# Side-chain choices for a minibinder against a DUF1845 protein

An arginine stands out from one helix of the DUF1845 domain-containing protein of Photobacterium damselae, offering a binder both a positive charge and a long stem to lean on. The largely helical site around it mixes hydrophobic and polar side chains, and our starting point is a 72-residue minibinder. All structures and binding outcomes here are computed, not measured.

Target sequence: MKKNQTSLDNVNLHSKRLVSLWQHDHFKNKGFKHVDGAFISSNIFSVYVYSTSKNESVIKALAMRVDNKISDLIGDTRQYIRQEQRKLDRMATTSIVSNFVKPDAIDITINKDKITPNVLALIKLFIAVDNHIITANKAKVDGDISSTECSAYQSHAFKKINVLLTELKKICSQFHQIRKNQ

Starting binder: SNESSRRITAFVAQALLDEVVRFAKLKGVSVEEFVRRHWKFAPIVLDPNADIKDDFLREFSKVLLKWIRDNS

Predicted complex (target, then binder):
């Protein structure tokens, strides 16, 4: 919980599974491209571009509504993770020297040319989920939670972020479908 | 999930309708005329909780955007 990311040049994650959700082919992939955080971020950027267009239009107005909804969806997931993290933080009770070893950091690629407030919020959410997974594993090693409880915290977090990515793909796809009819 | 997907589609359909209605009012175009010509879409207009499929949203958006383009 000490990672403070103030630069987009040095964004990293520690969960291999979460890295794959950001960029599906990070480790090796010769199959078809999958929807991931990097792909979704590009779509969020595209919605933002239309939402800030100087042409007053129905499409601009819709893009503004969609951009706001994207913010709400990310925010709801962030609030869930924050609440679950508070549960883990309350369980950290000992001053005993920890045997926990933090996994190696894995750099992820951020396209700095396509940053919007919502893209940044999504990146921050990935970092928050990563920190939550680290905290759950540390709590297990420290004896504050069981192995079953640790697996549950992680499973719930991954379910939430996967649902979010699906929702974000859906809303962006529907916006583009409508935009093309203009 | 299917429920989450339905809520996203319902949001997009309602947001599109709201913004087209607002634009129509600014241009002095009658929304009542749209409803008369396209009454098969009246349930979307009248029920914000309607279960809307992707194909129906596509058709709705095409008709609605053409209408506002043709009348403004």
């Amino acid at each position: 919980m000490k990672k403070n990311q103030t630069s987009l040049d040095n964004v990293n994650l520690h969960s291999k599974r979460l890295v794959s959700l950001w960029q599906h082919d990070h480790f090796k992939n010769k199959g078809f491209k999958h929807v991931d955080g990097a792909f979704i971020s590009s779509n969020i950027f595209s919605v933002y571009v239309y939402s800030t267009s100087k042409n007053e239009s129905v499409i601009k107005a819709l893009a503004m509504r969609v951009d706001n909804k994207i913010s709400d969806l990310i925010g709801d997931t962030r609030q869930y993770i924050r609440q679950e993290q508070r549960k883990l933080d309350r369980m950290a009770t000992t001053s005993i020297v920890s045997n926990f070893v933090k996994p190696d950091a894995i750099d992820i690629t951020i396209n700095k040319d396509k940053i919007t407030p919502n893209v940044l919020a999504l990146i921050k959410l990935f970092i928050a989920v990563d920190n939550h997974i680290i905290t759950a594993n540390k709590a297990k090693v420290d004896g504050d939670i069981s192995s079953t409880e640790c697996s549950a915290y992680q499973s719930h977090a991954f379910k939430k972020i996967n649902v979010l990515l699906t929702e974000l793909k859906k809303i962006c796809s529907q916006f583009h479908q409508i935009r093309k009819n203009q | 999930s299917n429920e989450s997907s339905r809520r996203i589609t319902a949001f997009v359909a309602q947001a599109l309708l709201d913004e087209v209605v607002r634009f129509a009012k600014l241009k002095g175009v009658s929304v009542e005329e749209f409803v008369r010509r396209h009454w098969k879409f009246a349930p979307i207009v009248l029920d914000p909780n309607a279960d809307i499929k992707d194909d129906f949203l596509r058709e709705f958006s095409k008709v609605l955007l053409k209408w506002i383009r043709d009348n403004s």

The binder's first helix runs past that arginine, Arg65, and the target's Lys170 and Ile171. Its fourth helix meets the target from Gln174 to Asn181. Each step mutates the running best, initially the starting binder, and only improvements are carried forward.

## Step 1: Ser5

Q: Asparagine goes in place of Ser5, which hydrogen-bonds to target Lys170. What is the effect on binding?

A: Neutral: predicted binding is essentially unaltered. Asn5 rests against Lys170 without the hydrogen bond, suggesting that this bond contributes little.

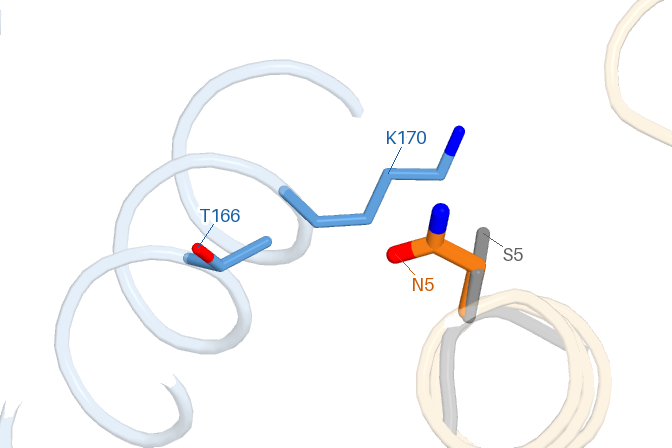
Asparagine in place of Ser5 near target Thr166 and Lys170, with the old side chain gray, the new one orange and target residues blue. These views use one predicted model apiece and draw its polar contacts as dashes; some don't hold up in repeat predictions, and the text doesn't count them.

## Step 2: Phe11 and Glu19

Q: Would you expect methionine in place of Phe11 and glutamine in place of Glu19 to loosen the binder's hold? Phe11 lies against target Arg65, Lys69 and Ile171, while Glu19 touches target Ala61 and forms a salt bridge with Arg65.

A: Yes, the predicted hold loosens greatly. The variant cannot be placed reliably on the target. Losing the ring, the negative charge or both may be responsible.

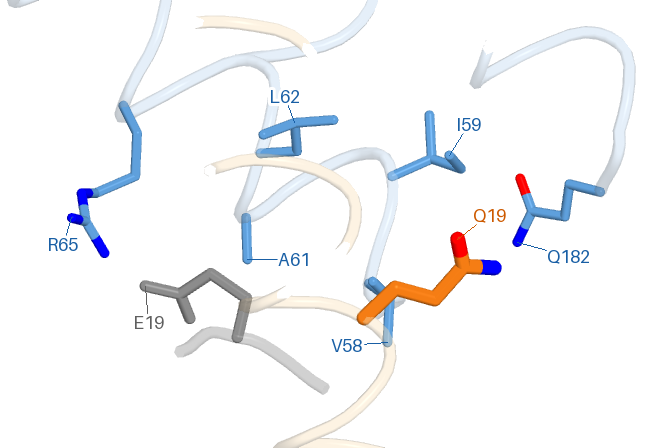
Glutamine in place of Glu19, overlaid on the earlier design's pose near target Ala61 and Arg65.

## Step 3: Ala15 and Asp54

Q: Can I order valine in place of both Ala15 and Asp54 without worrying about binding? Ala15 touches target Arg65, and Asp54, in a loop, pairs with target Lys170 and hydrogen-bonds to Gln174.

A: No, predicted binding drops sharply. Val15 adds contact with target Leu62, but Val54 loses both polar links, and binder Val12 leaves target Ile171 and Gln174. Either crowding by the branched Val15 or the missing charge could explain this.

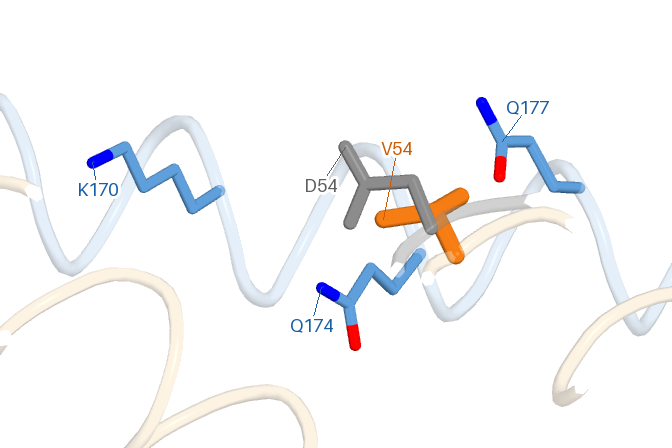
Valine in place of Asp54, with target Lys170, Gln174 and Gln177.

## Step 4: Ile8

Q: Does valine in place of Ile8 gain or lose affinity? The isoleucine nestles among target Leu73, Glu167, Lys170 and Ile171.

A: Neither; computed affinity is about the same. The shorter valine loses only Leu73 and apparently preserves enough hydrophobic packing.

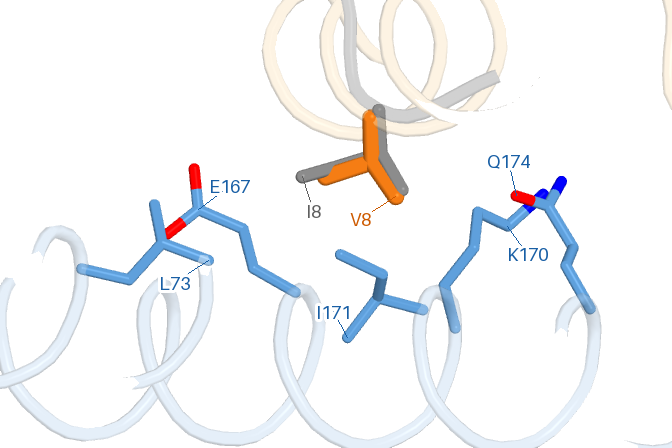
Valine in place of Ile8, among target Leu73, Glu167, Lys170 and Ile171.

## Step 5: Phe11 and Ala15

Q: How does tryptophan in place of both Phe11 and Ala15 affect binding? Both original residues touch target Arg65, and Phe11 also meets Lys69 and Ile171.

A: Very unfavourably: modelled binding suffers badly. The larger rings reach more target residues, including Val66 and Leu62, but binder Asp18 loses its salt bridge to Arg65, and binder Val12 and Leu16 lose packing. The added bulk seems to displace useful contacts.

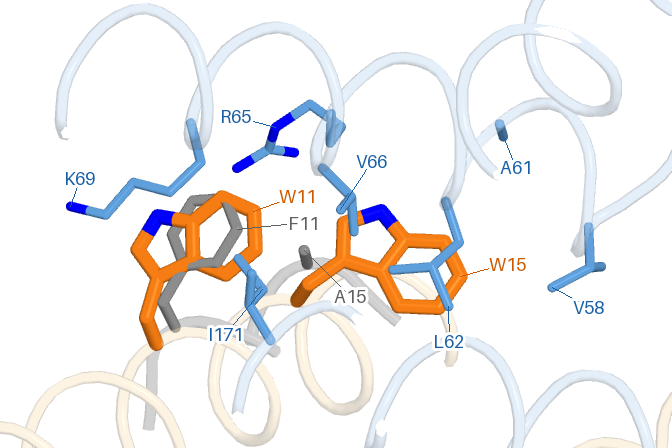
Tryptophan in place of Phe11 and Ala15, around target Leu62, Arg65, Val66 and Lys69.

## Step 6: Ser5

Q: Would glutamine in place of Ser5, a hydrogen-bond partner of target Lys170, loosen the hold?

A: No, the predicted hold is much the same. Like asparagine, glutamine touches Lys170 without the bond, which again looks dispensable.

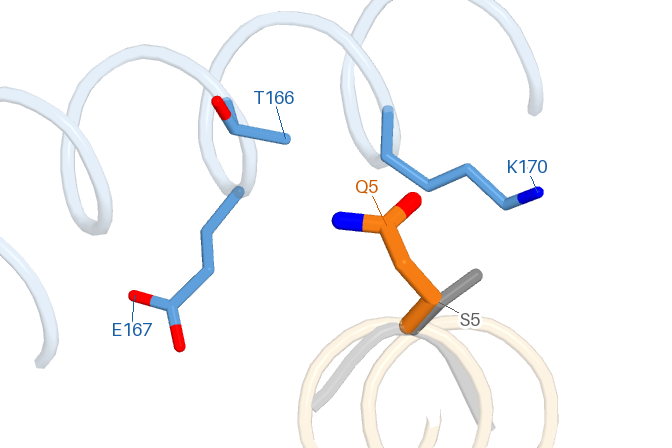
Glutamine in place of Ser5, near target Thr166, Glu167 and Lys170.

## Step 7: Ile8 and Arg22

Q: Is it safe to order tryptophan in place of Ile8 and valine in place of Arg22? Ile8 contacts target Leu73, Glu167, Lys170 and Ile171; Arg22 has no lasting target partner.

A: No, binding is expected to fall steeply. Trp8 trades Ile171 for target Lys69, while Val22 stays out of contact. The ring may be too large for this spot, though valine could also weaken the binder's helix.

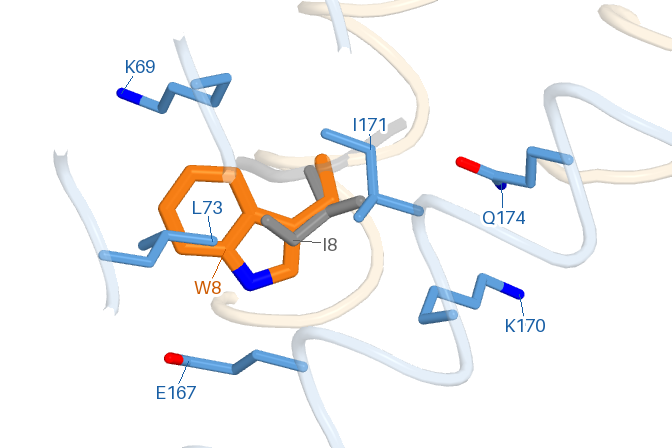
Tryptophan in place of Ile8, with target Lys69, Leu73, Lys170 and Ile171.

## Step 8: Thr9 and Asp18

Q: Is affinity gained or lost with isoleucine in place of Thr9 and glutamate in place of Asp18? Thr9 hydrogen-bonds to target Gln174, and Asp18 pairs with target Arg65.

A: Neither; predicted affinity is roughly conserved. Glu18 keeps the salt bridge, and Ile9 gives up the hydrogen bond to lean on target Lys170. Retained charge and new packing may cover the loss.

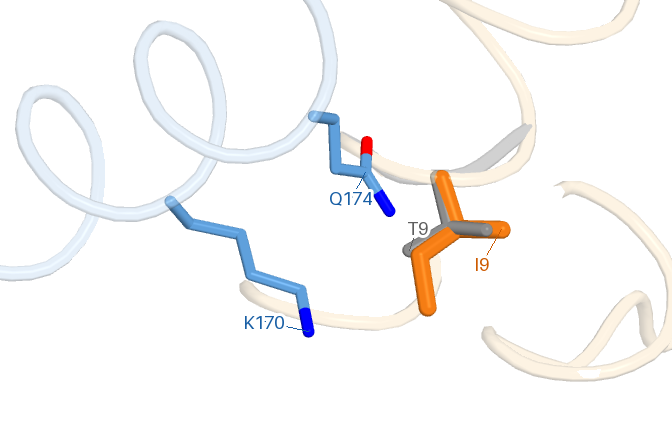
Isoleucine in place of Thr9, beside target Lys170 and Gln174.

## Step 9: Ser4 and Ala15

Q: What is the effect of asparagine in place of Ser4 and aspartate in place of Ala15? Ser4 hydrogen-bonds to target Glu167, and Ala15 sits against target Arg65.

A: Strongly unfavourable: predicted binding suffers, and no dependable bound arrangement emerges. Even near an arginine, aspartate may be costly to bury, but this pair of mutations cannot isolate the cause.

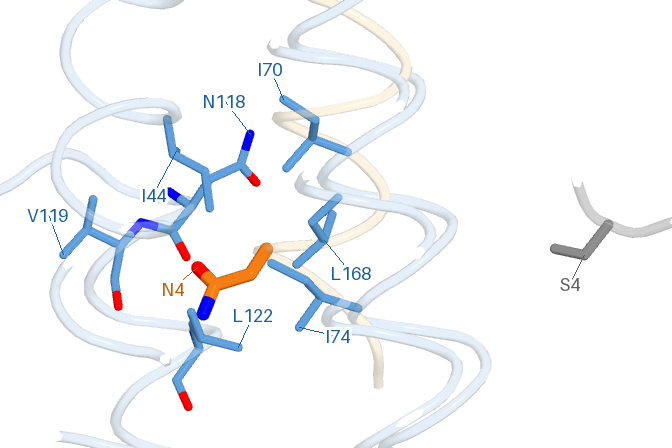
Asparagine in place of Ser4, overlaid on the earlier design's pose, with target residues including Ile70, Ile74 and Leu168.

## Step 10: Lys62

Q: Would you expect phenylalanine in place of Lys62, a fourth-helix residue that grazes target Asn181, to loosen the hold?

A: No, the modelled hold hardly changes. Phe62 settles against Asn181 as binder Leu65 leaves it, plausibly an even exchange.

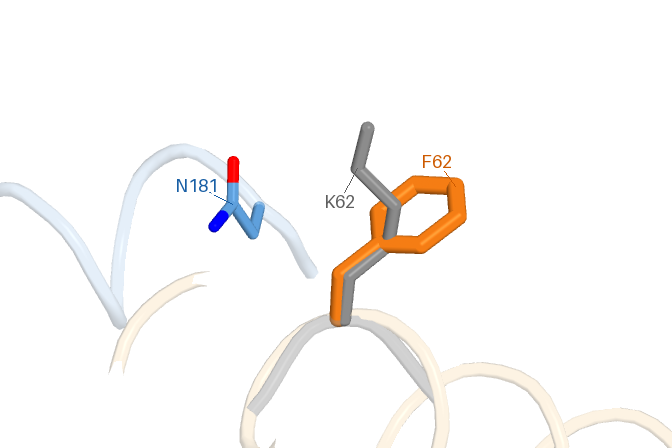
Phenylalanine in place of Lys62, beside target Asn181.

## Step 11: Arg58 and Lys62

Q: Can I order leucine in place of Arg58 and alanine in place of Lys62 without losing binding? Arg58 rests on target Gln177, and Lys62 brushes target Asn181.

A: Yes, binding is predicted to hold steady. Leu58 keeps the Gln177 contact and adds a backbone hydrogen bond with Asn181, which Ala62 also touches. Neither positive charge appears necessary.

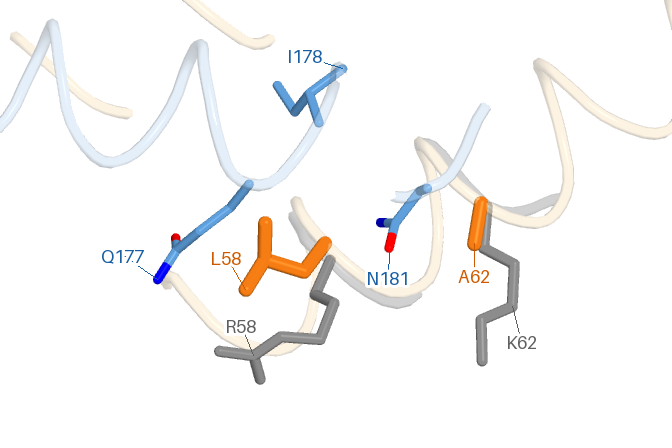
Leucine in place of Arg58 and alanine in place of Lys62, with target Gln177, Ile178 and Asn181.

## Step 12: Thr9

Q: Does glutamine in place of Thr9, which hydrogen-bonds to target Gln174, gain or lose affinity against the running best?

A: It loses predicted affinity. Gln9 drops the bond and lies against target Lys170. Isoleucine makes the same trade in step 8, alongside Glu18, at no apparent cost, so these contacts alone do not explain the loss.

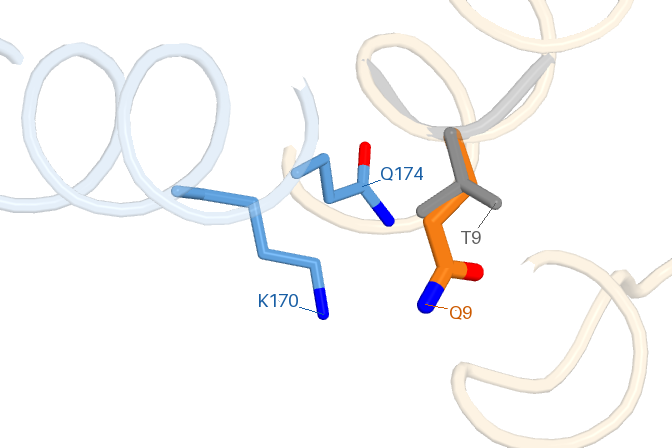
Glutamine in place of Thr9, beside target Lys170 and Gln174.

## Step 13: Val12 and Lys62

Q: How would you characterise phenylalanine in place of Val12 with asparagine in place of Lys62? Val12 meets target Ile171 and Gln174, and Lys62 skims target Asn181.

A: Unfavourable: computed binding suffers. Asn62 still only skims Asn181, while Phe12 reaches further, to target Leu62, Val66, Phe175 and Ile178. However, binder Thr9, Ala15 and Leu16 lose contacts, suggesting that the ring wedges its neighbours away.

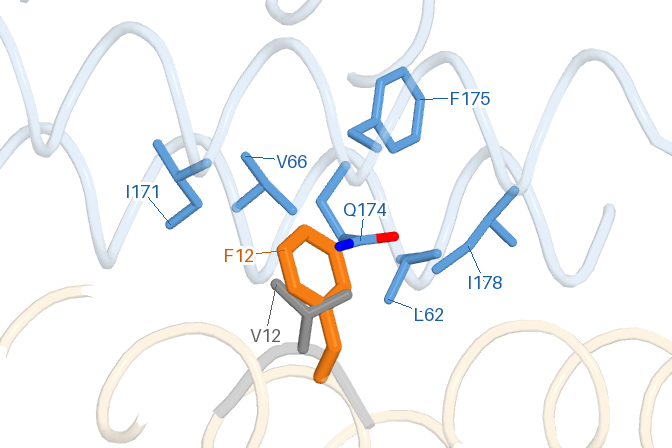
Phenylalanine in place of Val12, among target Leu62, Val66, Ile171 and Phe175.

## Step 14: Phe11 and Lys62

Q: Would alanine in place of Phe11 and asparagine in place of Lys62 loosen the hold? Phe11 spans target Arg65, Lys69 and Ile171; Lys62 just reaches target Asn181.

A: Yes, the predicted hold is far looser. Ala11 scarcely reaches Lys69, and Asn62 remains marginal. Since binder position 62 tolerates other substitutions, losing the ring's broad hydrophobic surface is the likelier cause.

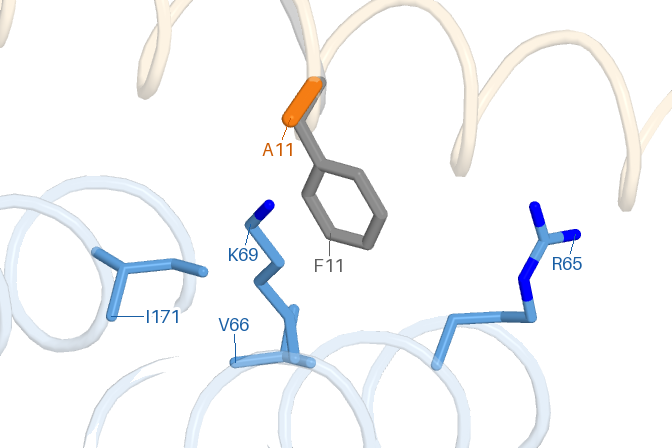
Alanine in place of Phe11, with target Arg65, Val66, Lys69 and Ile171.

## Step 15: Ser4 and Arg58

Q: Can I safely order asparagine in place of Ser4 and proline in place of Arg58? Ser4 hydrogen-bonds to target Glu167, and Arg58 leans on target Gln177.

A: Yes, binding is expected to stay about level. Asn4 only grazes target Val163 and Glu167, and Pro58 makes a backbone hydrogen bond with target Asn181. Tolerance of Asn4 here points toward Asp15 as the problem in step 9.

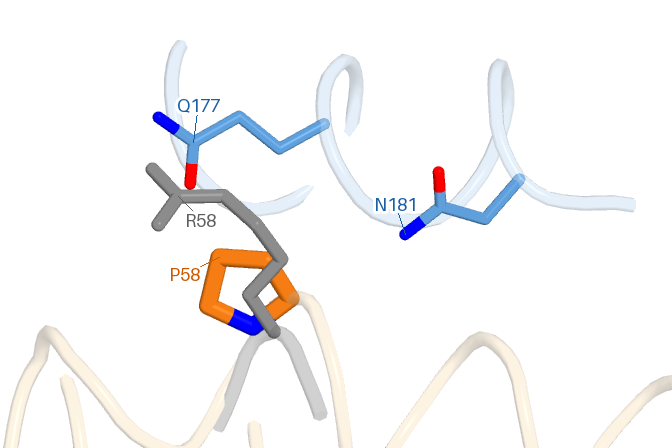
Proline in place of Arg58, near target Gln177 and Asn181.

## Step 16: Arg58

Q: Does methionine in place of Arg58, which lies against target Gln177, gain or lose affinity?

A: It gains predicted affinity and becomes the running best. Met58 keeps Gln177 and adds target Gln174 and Ile178. Its flexible, nonpolar chain may fit this surface in a way that arginine, leucine and proline do not.

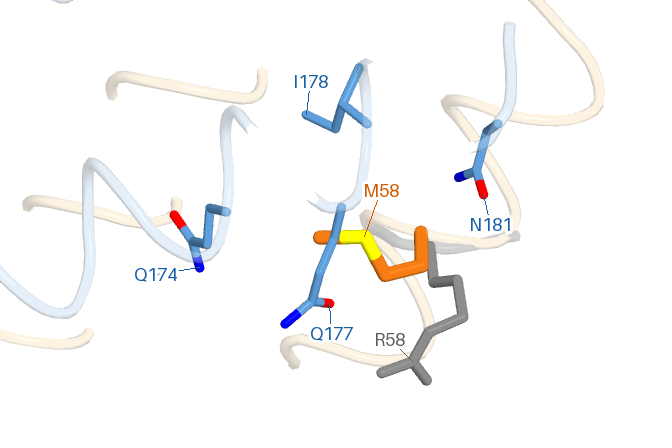
Methionine in place of Arg58, with target Gln174, Gln177, Ile178 and Asn181.

## Step 17: Arg7

Q: With Met58 retained, what is the effect of alanine in place of Arg7, which makes no sustained contact with the target?

A: Neutral: modelled binding is about the same. Ala7 also stays out of contact, which probably explains the tolerance. The running best keeps arginine.

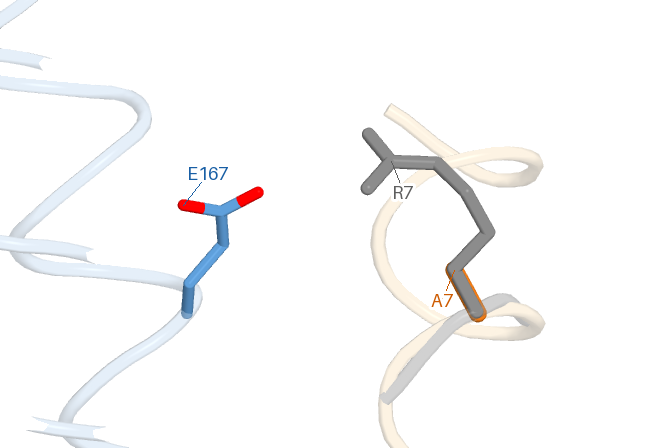
Alanine in place of Arg7, near target Glu167.

## Step 18: Val20 and Ser61

Q: Would you expect isoleucine in place of Val20 and lysine in place of Ser61 to loosen the hold? Val20 touches target Val58, while Ser61 meets target Ile178 and hydrogen-bonds to Asn181.

A: No, the predicted hold tightens, and both mutations are kept. Ile20 only brushes Val58, and Lys61 has no lasting target partner. Elsewhere, binder Phe34 and Trp39 gain contact with Val58, while binder Leu16, Asp54 and Leu57 lose contacts. The benefit may come from the binder settling differently, and neither mutation can be credited alone.

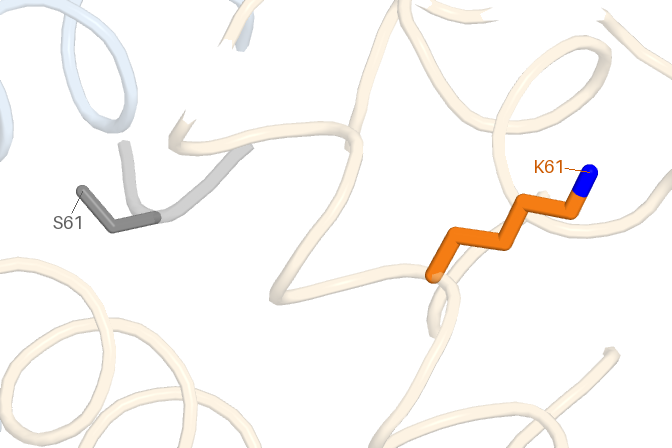
Lysine in place of Ser61, with the old binder overlaid on the new pose and no target residue close enough to draw.

## What the target wants

The best design overall carries Ile20, Met58 and Lys61. It is predicted to bind far better than the start, with a confidently modelled interface.

Final binder: SNESSRRITAFVAQALLDEIVRFAKLKGVSVEEFVRRHWKFAPIVLDPNADIKDDFLMEFKKVLLKWIRDNS

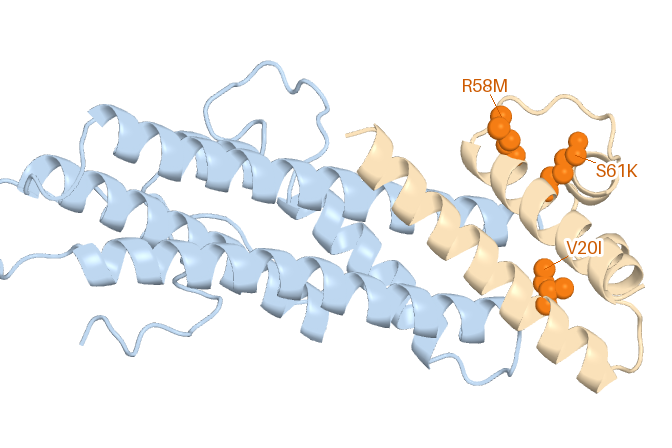
The final complex, with the target pale blue, the binder pale orange and side chains that differ from the start as orange spheres.

The predictions favour a closely fitted first helix on the binder: isoleucine or valine at position 8, phenylalanine at 11 and compact valine at 12, all against target Ile171, with a small alanine at 15. Acidic side chains at 18 and 19 pair with target Arg65, though their individual worth is not isolated. Threonine suits position 9 better than glutamine does, while positions 4, 5, 7 and 62 appear tolerant.

Further along the binder, the predictions favour methionine at 58, and Lys61 together with Ile20, although none is a main contact in the final model. There, binder Phe23, Phe34 and Trp39 cover target Val58, and binder Leu16, Trp39 and Phe56 cover target Ile178. Binder Lys40 and Phe41 meet target Asn181, and binder Asp55 supplies the salt bridge to target Lys170.

The predictions argue against bulkier side chains at binder positions 8, 11, 12 and 15, removing the ring at 11, or adding charge at 15, although this evidence comes from paired mutations. Extra contact made by one large side chain seems a poor trade when its neighbours lose theirs.